# A nanobody against an alphaproteobacterial tRNA-binding region

The starting design was a 122-residue nanobody for which no reliable docking position could be predicted on its target, a tRNA-binding region from Alphaproteobacteria. All structures and binding outcomes here came from computational prediction, and none was measured.

Target: MSEAATISWADFEKVDIRSGTIVEAVPFPEARKPAYKLKIDFGEKIGIKKSSAQITRHYTPEQLIGKQVMAVVNFPPRQIGPFMSEVLTLGMPDEDGEVVLAAIDKPVPNGGKLF

Starting design: QVQLQESGGGLVQAGGSLRLSCAASGTDLSLNKTGWYRQAPGKERELVAGIKSSGRTDYADSVKGRFTISRDNAKNTVYLQMNSLKPEDTAVYYCAVKGFNYLTMDANKDYWGQGTQVTVSS

Residues are numbered sequentially along each chain, with no antibody numbering scheme. Changes always refer to the binder, whose binding loops are CDR1, CDR2 and CDR3. Each variant was built on the best design so far, called the working design.

## CDR3 and its neighbouring loops

The first variant combined L103->E, N108->Q and K109->H in CDR3, and improved predicted affinity. A defined pose emerged, with E103 making a backbone hydrogen bond to target R78. Q108 hydrogen-bonded through its backbone to target Q54, reached the backbone of target G97 and rested against target V99, while H109 only grazed target K33. No one change could be credited, and all three were carried forward.

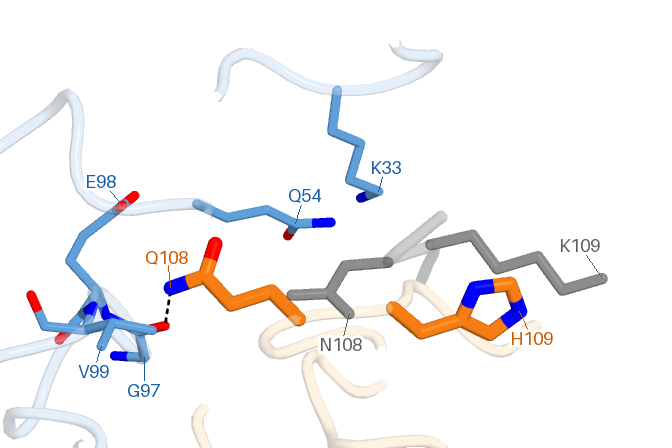
N108->Q and K109->H near target K33, Q54 and G97 to V99, with the old binder laid onto the new pose (old side chains gray, new ones orange, target residues blue). In every panel, a dashed line is a polar contact in that particular model; the text goes by what most predictions agree on, which may be fewer bonds.

Against the working design, S54->T in CDR2 with M105->E and A107->S in CDR3 likely tied on predicted binding. Threonine kept a hydroxyl and preserved serine's hydrogen bond and packing with target E95. M105 had nestled against target F75, R78 and L88, whereas glutamate only brushed target R78, Q79 and I80. Position 107 lost its faint contact with target Q54 and V99. The thinner contacts did not explain the tie, and nothing was kept.

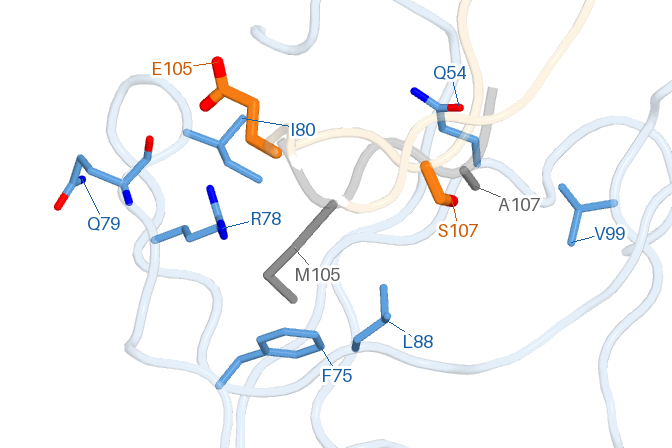
M105->E and A107->S with target Q54, F75, R78, I80, L88 and V99.

Under M105->E and A107->S alone, predicted affinity went down sharply, and the pose became uncertain. Replacing methionine with a charge beside target F75 and L88 may have been costly. Yet the previous variant had tolerated the same pair, so S54->T mattered in that setting, for reasons the contacts did not reveal.

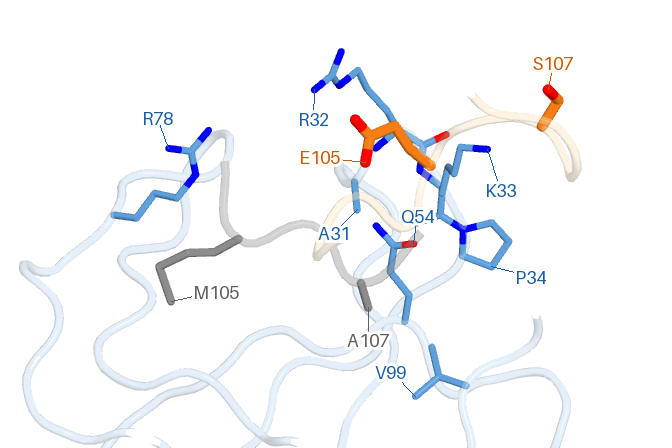
M105->E and A107->S laid onto the earlier pose, near target A31 to P34, Q54, R78 and V99.

Pairing L31->T in CDR1 with A107->S improved predicted affinity. Position 31 skimmed target P93 before and after. Where alanine had hardly met the target, S107 hydrogen-bonded to target Q54 through both backbone and side chain, a plausible source of the gain since a hydroxyl pairs well with an amide. Binder Q108 also settled against target G97 and E98. Binder K33 lost its salt bridge to target D96, K98 left target G97, and T104 lost a backbone bond to target R78. Both changes entered the working design.

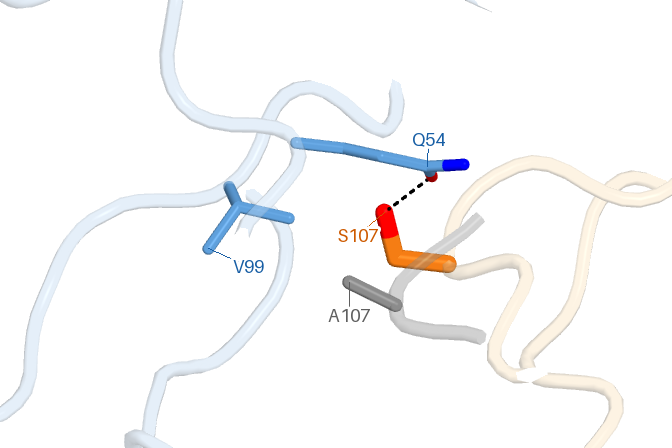
A107->S beside target Q54 and V99.

## The loops around target E95, D96 and R78

Against that design, K33->I in CDR1 with S54->T and Y102->F in CDR3 lost heavily on predicted binding and could not be placed reliably. Binder K33 had lain against target D96, S54 had bonded to target E95, and Y102 had leaned on target F75. The variant removed a positive charge beside an acidic loop and a hydroxyl from an aromatic ring, but their effects could not be separated.

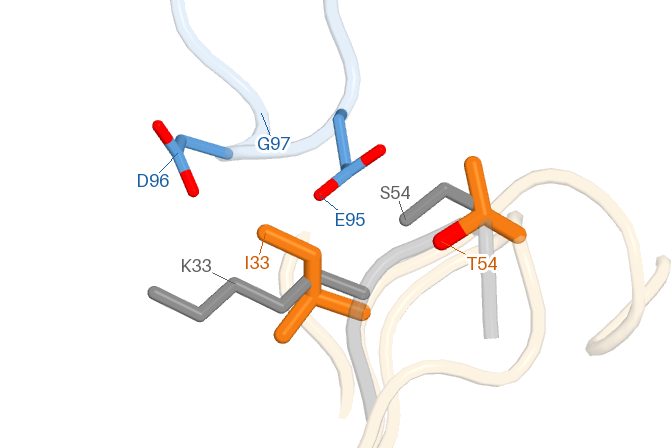
K33->I and S54->T near target E95, D96 and G97.

Under K33->I and M105->E, predicted affinity fell steeply, again without a dependable pose. The lysine had contacted target D96, and the methionine target R78 and L88. Together the changes made the binder more negative opposite an acidic patch, though that alone need not have caused the loss.

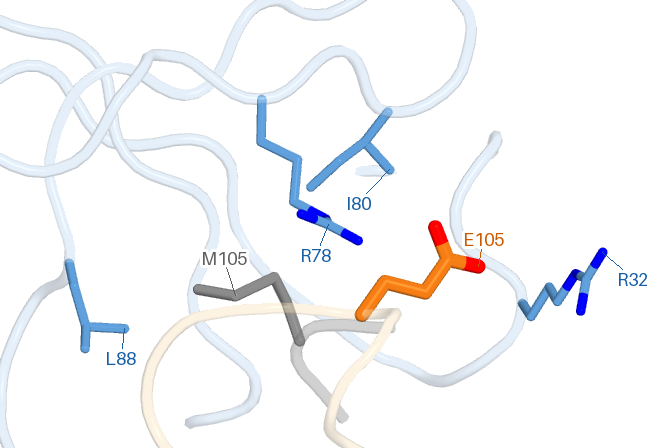
M105->E laid onto the earlier pose, with target R32, R78, I80 and L88.

Combining D28->I in CDR1 with Y102->F and M105->E greatly weakened predicted affinity and left the docking unresolved. D28 had only grazed target M1. The other two residues had packed on target F75, R78 and L88, making them the likelier suspects.

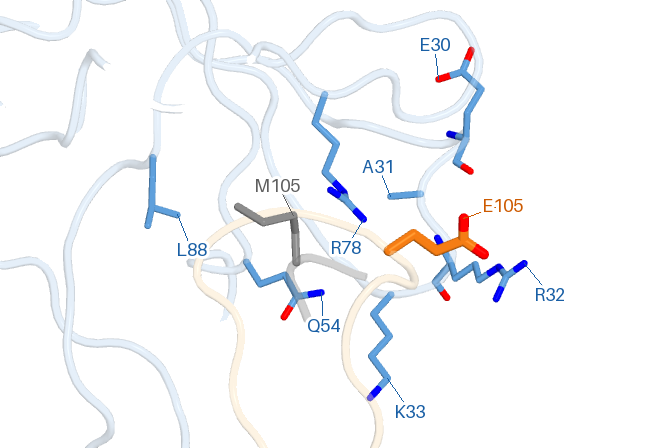
M105->E laid onto the earlier pose, near target E30 to K33, Q54, R78 and L88.

Against the working design, K33->R with the CDR3 changes K98->R and E103->L was predicted to lose by a wide margin, and no settled pose remained. Both lysines had been near target D96, K98 only marginally. Arginine preserved their charge, but its broad, flat end may have fitted poorly. E103 had bonded to target R78 through its backbone, which leucine could also offer, although leucine gave up a negative charge near that arginine.

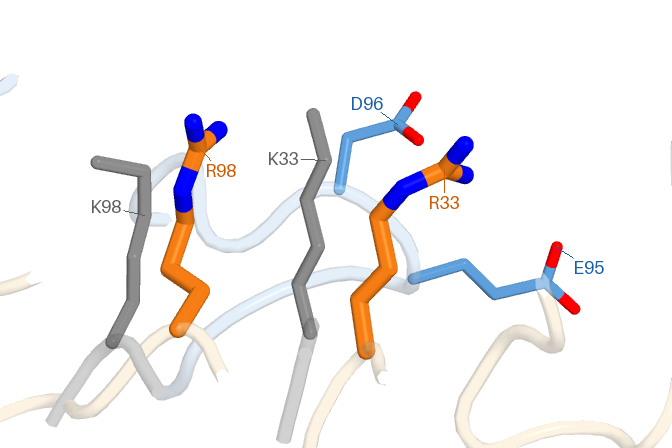
K33->R and K98->R near target E95 and D96.

Under T31->W, K52->R in CDR2 and E103->Q, predicted affinity dropped a long way and the binder had no clear placement. Binder K52 had packed on target E95 and D96 and formed a salt bridge with D96, a geometry arginine might not reproduce. Tryptophan also added bulk where threonine had skimmed target P93, and glutamine removed the charge near target R78.

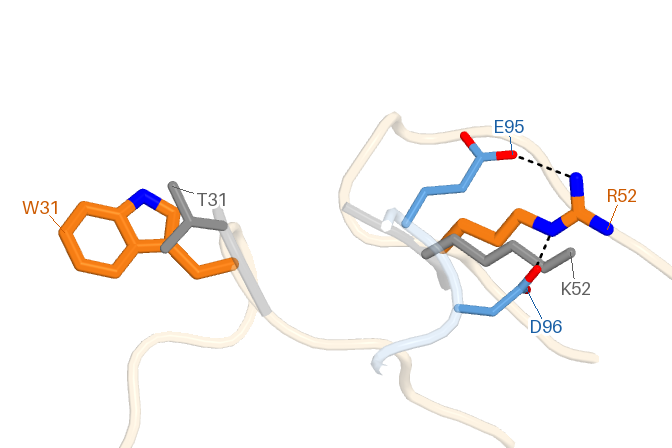
K52->R and T31->W with target E95 and D96.

The pair Y102->F and M105->E weakened predicted affinity severely, with no trustworthy pose. Both altered the stretch of CDR3 lying on target F75, R78 and L88. The earlier variant containing this pair had therefore not needed D28->I to fare badly.

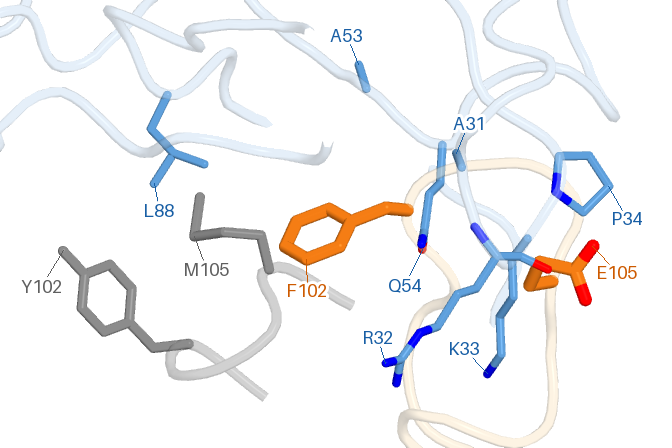
Y102->F and M105->E laid onto the earlier pose, near target A31 to P34, A53, Q54 and L88.

## The flanks of CDR3 and the adjoining loops

Against the working design, T27->K in CDR1, S53->Y in CDR2 and Q108->F lost badly on predicted binding, leaving the pose undetermined. T27 had only brushed target M1, and S53 target D94 and E95. Q108 had been more involved, with a backbone bond to target K33, packing on target G97 and E98, and a hydrogen bond to E98. Phenylalanine's side chain cannot make that bond, and either new ring might have crowded the interface.

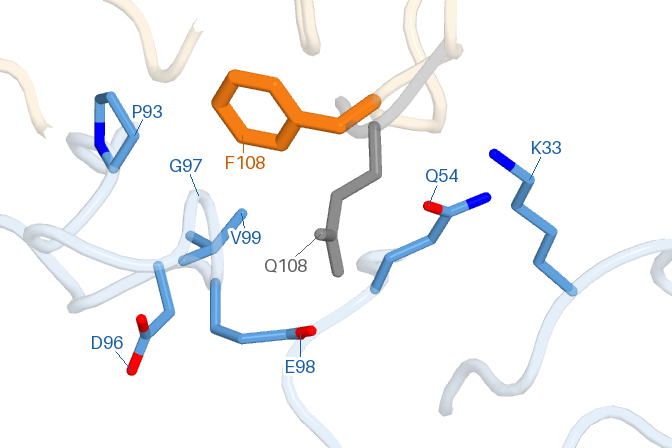
Q108->F among target K33, Q54, P93 and D96 to V99.

Under K33->I, M105->E and D110->Y in CDR3, predicted affinity went up greatly. I33 packed against target E95 as well as D96. E105 gave up methionine's contact with target L88 but hydrogen-bonded to target S52 and S85 and lay against target R78 and I80, so its carboxylate had hydroxyl partners. Binder K98 engaged the backbone of target D96 and packed on G97, and Y102 gained a hydrogen bond to target R78. Binder K52 lost its packing on target D96, and Q108 lost its packing on target G97 and its bond to E98.

K33->I and M105->E had fared very poorly on this same working design, so D110->Y made the difference. The contacts did not explain it, because neither aspartate nor tyrosine steadily touched the target. Perhaps the change altered the shape of CDR3 or offset the added negative charge. All three changes were carried forward.

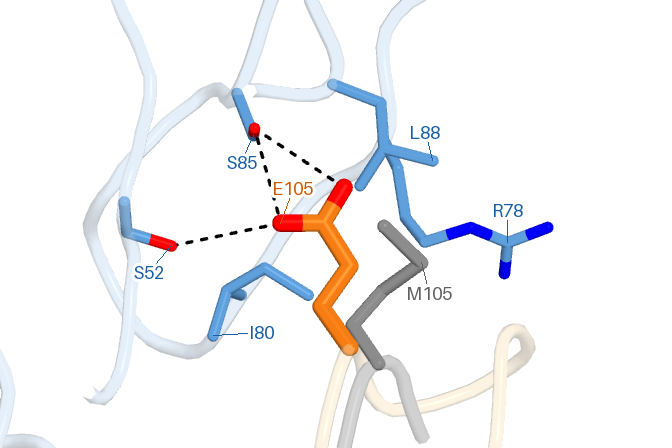
M105->E among target S52, R78, I80, S85 and L88.

Introducing S54->R with F100->I in CDR3 weakened predicted affinity considerably. Arginine lost serine's hydrogen bond and packing with target E95, despite its complementary charge. I100 packed on target P93 and G97, whereas phenylalanine had grazed target L88. Binder E103 gained a salt bridge to target R78 and T104 bonded to target Q54 and T89, but K98 left target G97, and Y102 lost target F75 and its backbone bond to R78. The new contacts apparently did not make up for those displaced.

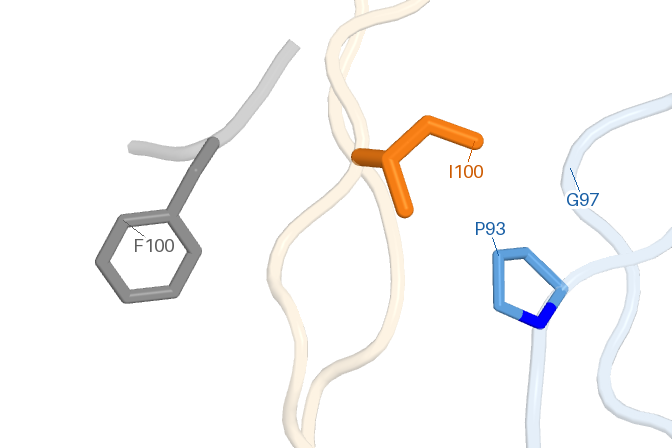
F100->I beside target P93 and G97, with the old binder laid onto the new pose.

Against the working design, I33->K, S107->A and Q108->N, all returns to starting residues, lost substantially on predicted binding. Lysine kept contact with target D96 but not E95. Alanine retained the backbone bond to target Q54 but lacked the hydroxyl bond. The shorter asparagine bonded to target Q54 instead of reaching the backbone of G97. Although binder K52 regained packing on target D96, Y102 lost its packing on target F75 and R78 and a hydrogen bond to R78, suggesting that the disturbance spread along CDR3.

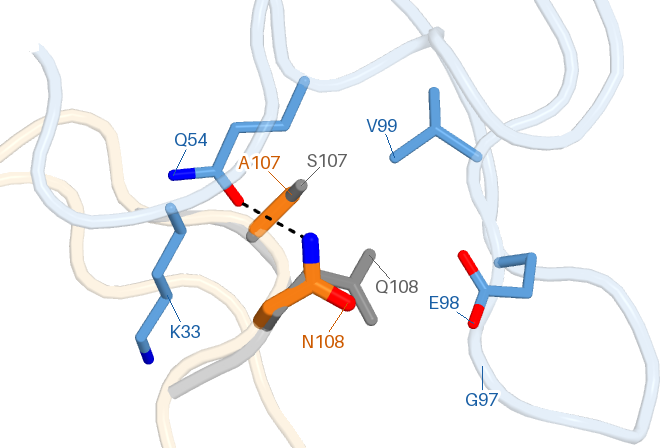
Q108->N and S107->A with target K33, Q54 and G97 to V99.

## CDR2, central CDR3 and the interface rim

Under S53->G, S54->N and S107->Y, predicted affinity went down. Glycine lost a faint contact with target D94 and E95, while asparagine maintained the bond to E95. Y107 packed on target A53, Q54 and V99 and reached the backbone of target T89, but gave up serine's side-chain bond to Q54. Binder E103 gained a salt bridge to target R78, and Q108 a bond to target E98. However, I33 left target E95, K98 left target G97, and Y102 lost its backbone bond to target R78. The larger ring may have nudged the binder out of position.

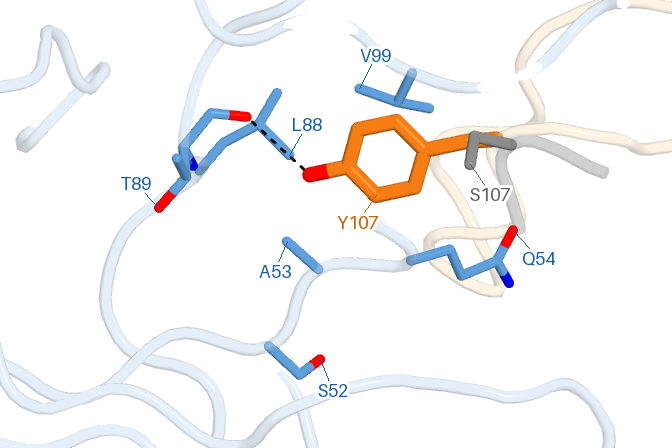
S107->Y among target S52 to Q54, L88, T89 and V99.

Making S54->T and Y102->F together weakened predicted affinity drastically, and the pose could no longer be assigned. S54 had bonded to target E95, while Y102 had packed on target F75 and R78 and bonded to R78 through backbone and side chain. Threonine had preserved the E95 bond in an earlier variant, so suspicion fell more on the missing tyrosine hydroxyl, though Y102->F was never tested alone.

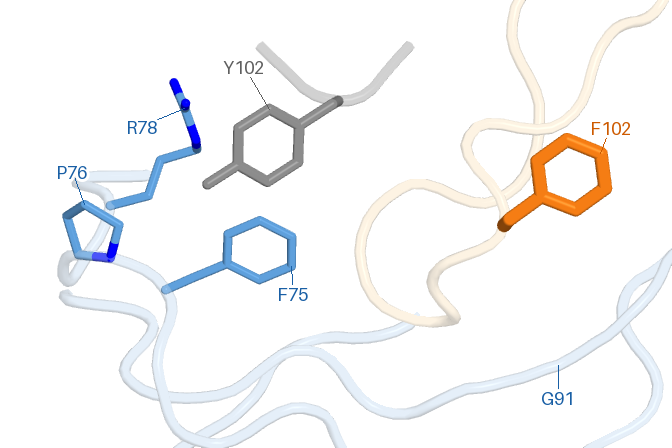
Y102->F laid onto the earlier pose, with target F75, P76, R78 and G91.

Against the working design, D28->W with D106->I in CDR3 was predicted to lose heavily, with no stable placement. D28 had made no lasting contact. D106 had packed on target K33, formed a salt bridge with it and hydrogen-bonded to target Q54. Isoleucine's side chain can make neither polar interaction, which probably accounted for much of the loss.

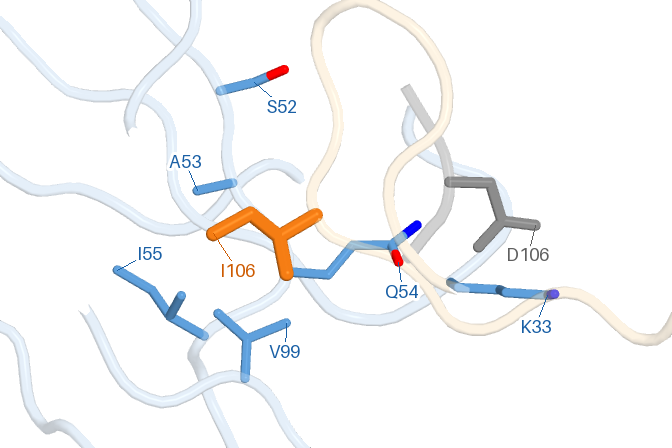
D106->I laid onto the earlier pose, with target K33, S52 to I55 and V99.

## What the target wants

The best design was the one completed by K33->I, M105->E and D110->Y, which also carried L31->T, E103, S107, Q108 and H109. Its predicted binding was far better than that of the start, although its modelled interface was only moderately confident.

Final design: QVQLQESGGGLVQAGGSLRLSCAASGTDLSTNITGWYRQAPGKERELVAGIKSSGRTDYADSVKGRFTISRDNAKNTVYLQMNSLKPEDTAVYYCAVKGFNYETEDSQHYYWGQGTQVTVSS

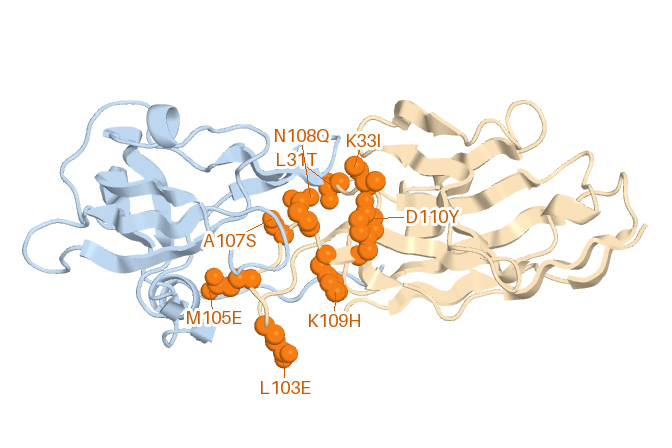
The final complex, with the target pale blue, the binder pale orange and side chains that differ from the start as orange spheres.

The predictions favored a largely polar CDR3 carrying most of the interface. They favored tyrosine at 102 against target F75 and R78, E103 presenting its backbone to R78, and aspartate at 106 for target K33 and Q54. A small hydroxyl at 107 suited target Q54, and glutamine at 108 had the length to reach target G97. Glutamate at 105, facing target S52 and S85, and isoleucine at 33 were advantageous only when accompanied by tyrosine at 110.

At the target's acidic E95 and D96, the predictions favored lysines at binder positions 52 and 98 and a small hydrogen-bonding residue at 54. They disfavored variants that put arginine around this loop, aromatic bulk at 107 or 108, phenylalanine at 102 or isoleucine at 106. Because those changes always came with others, each warning remains an inference.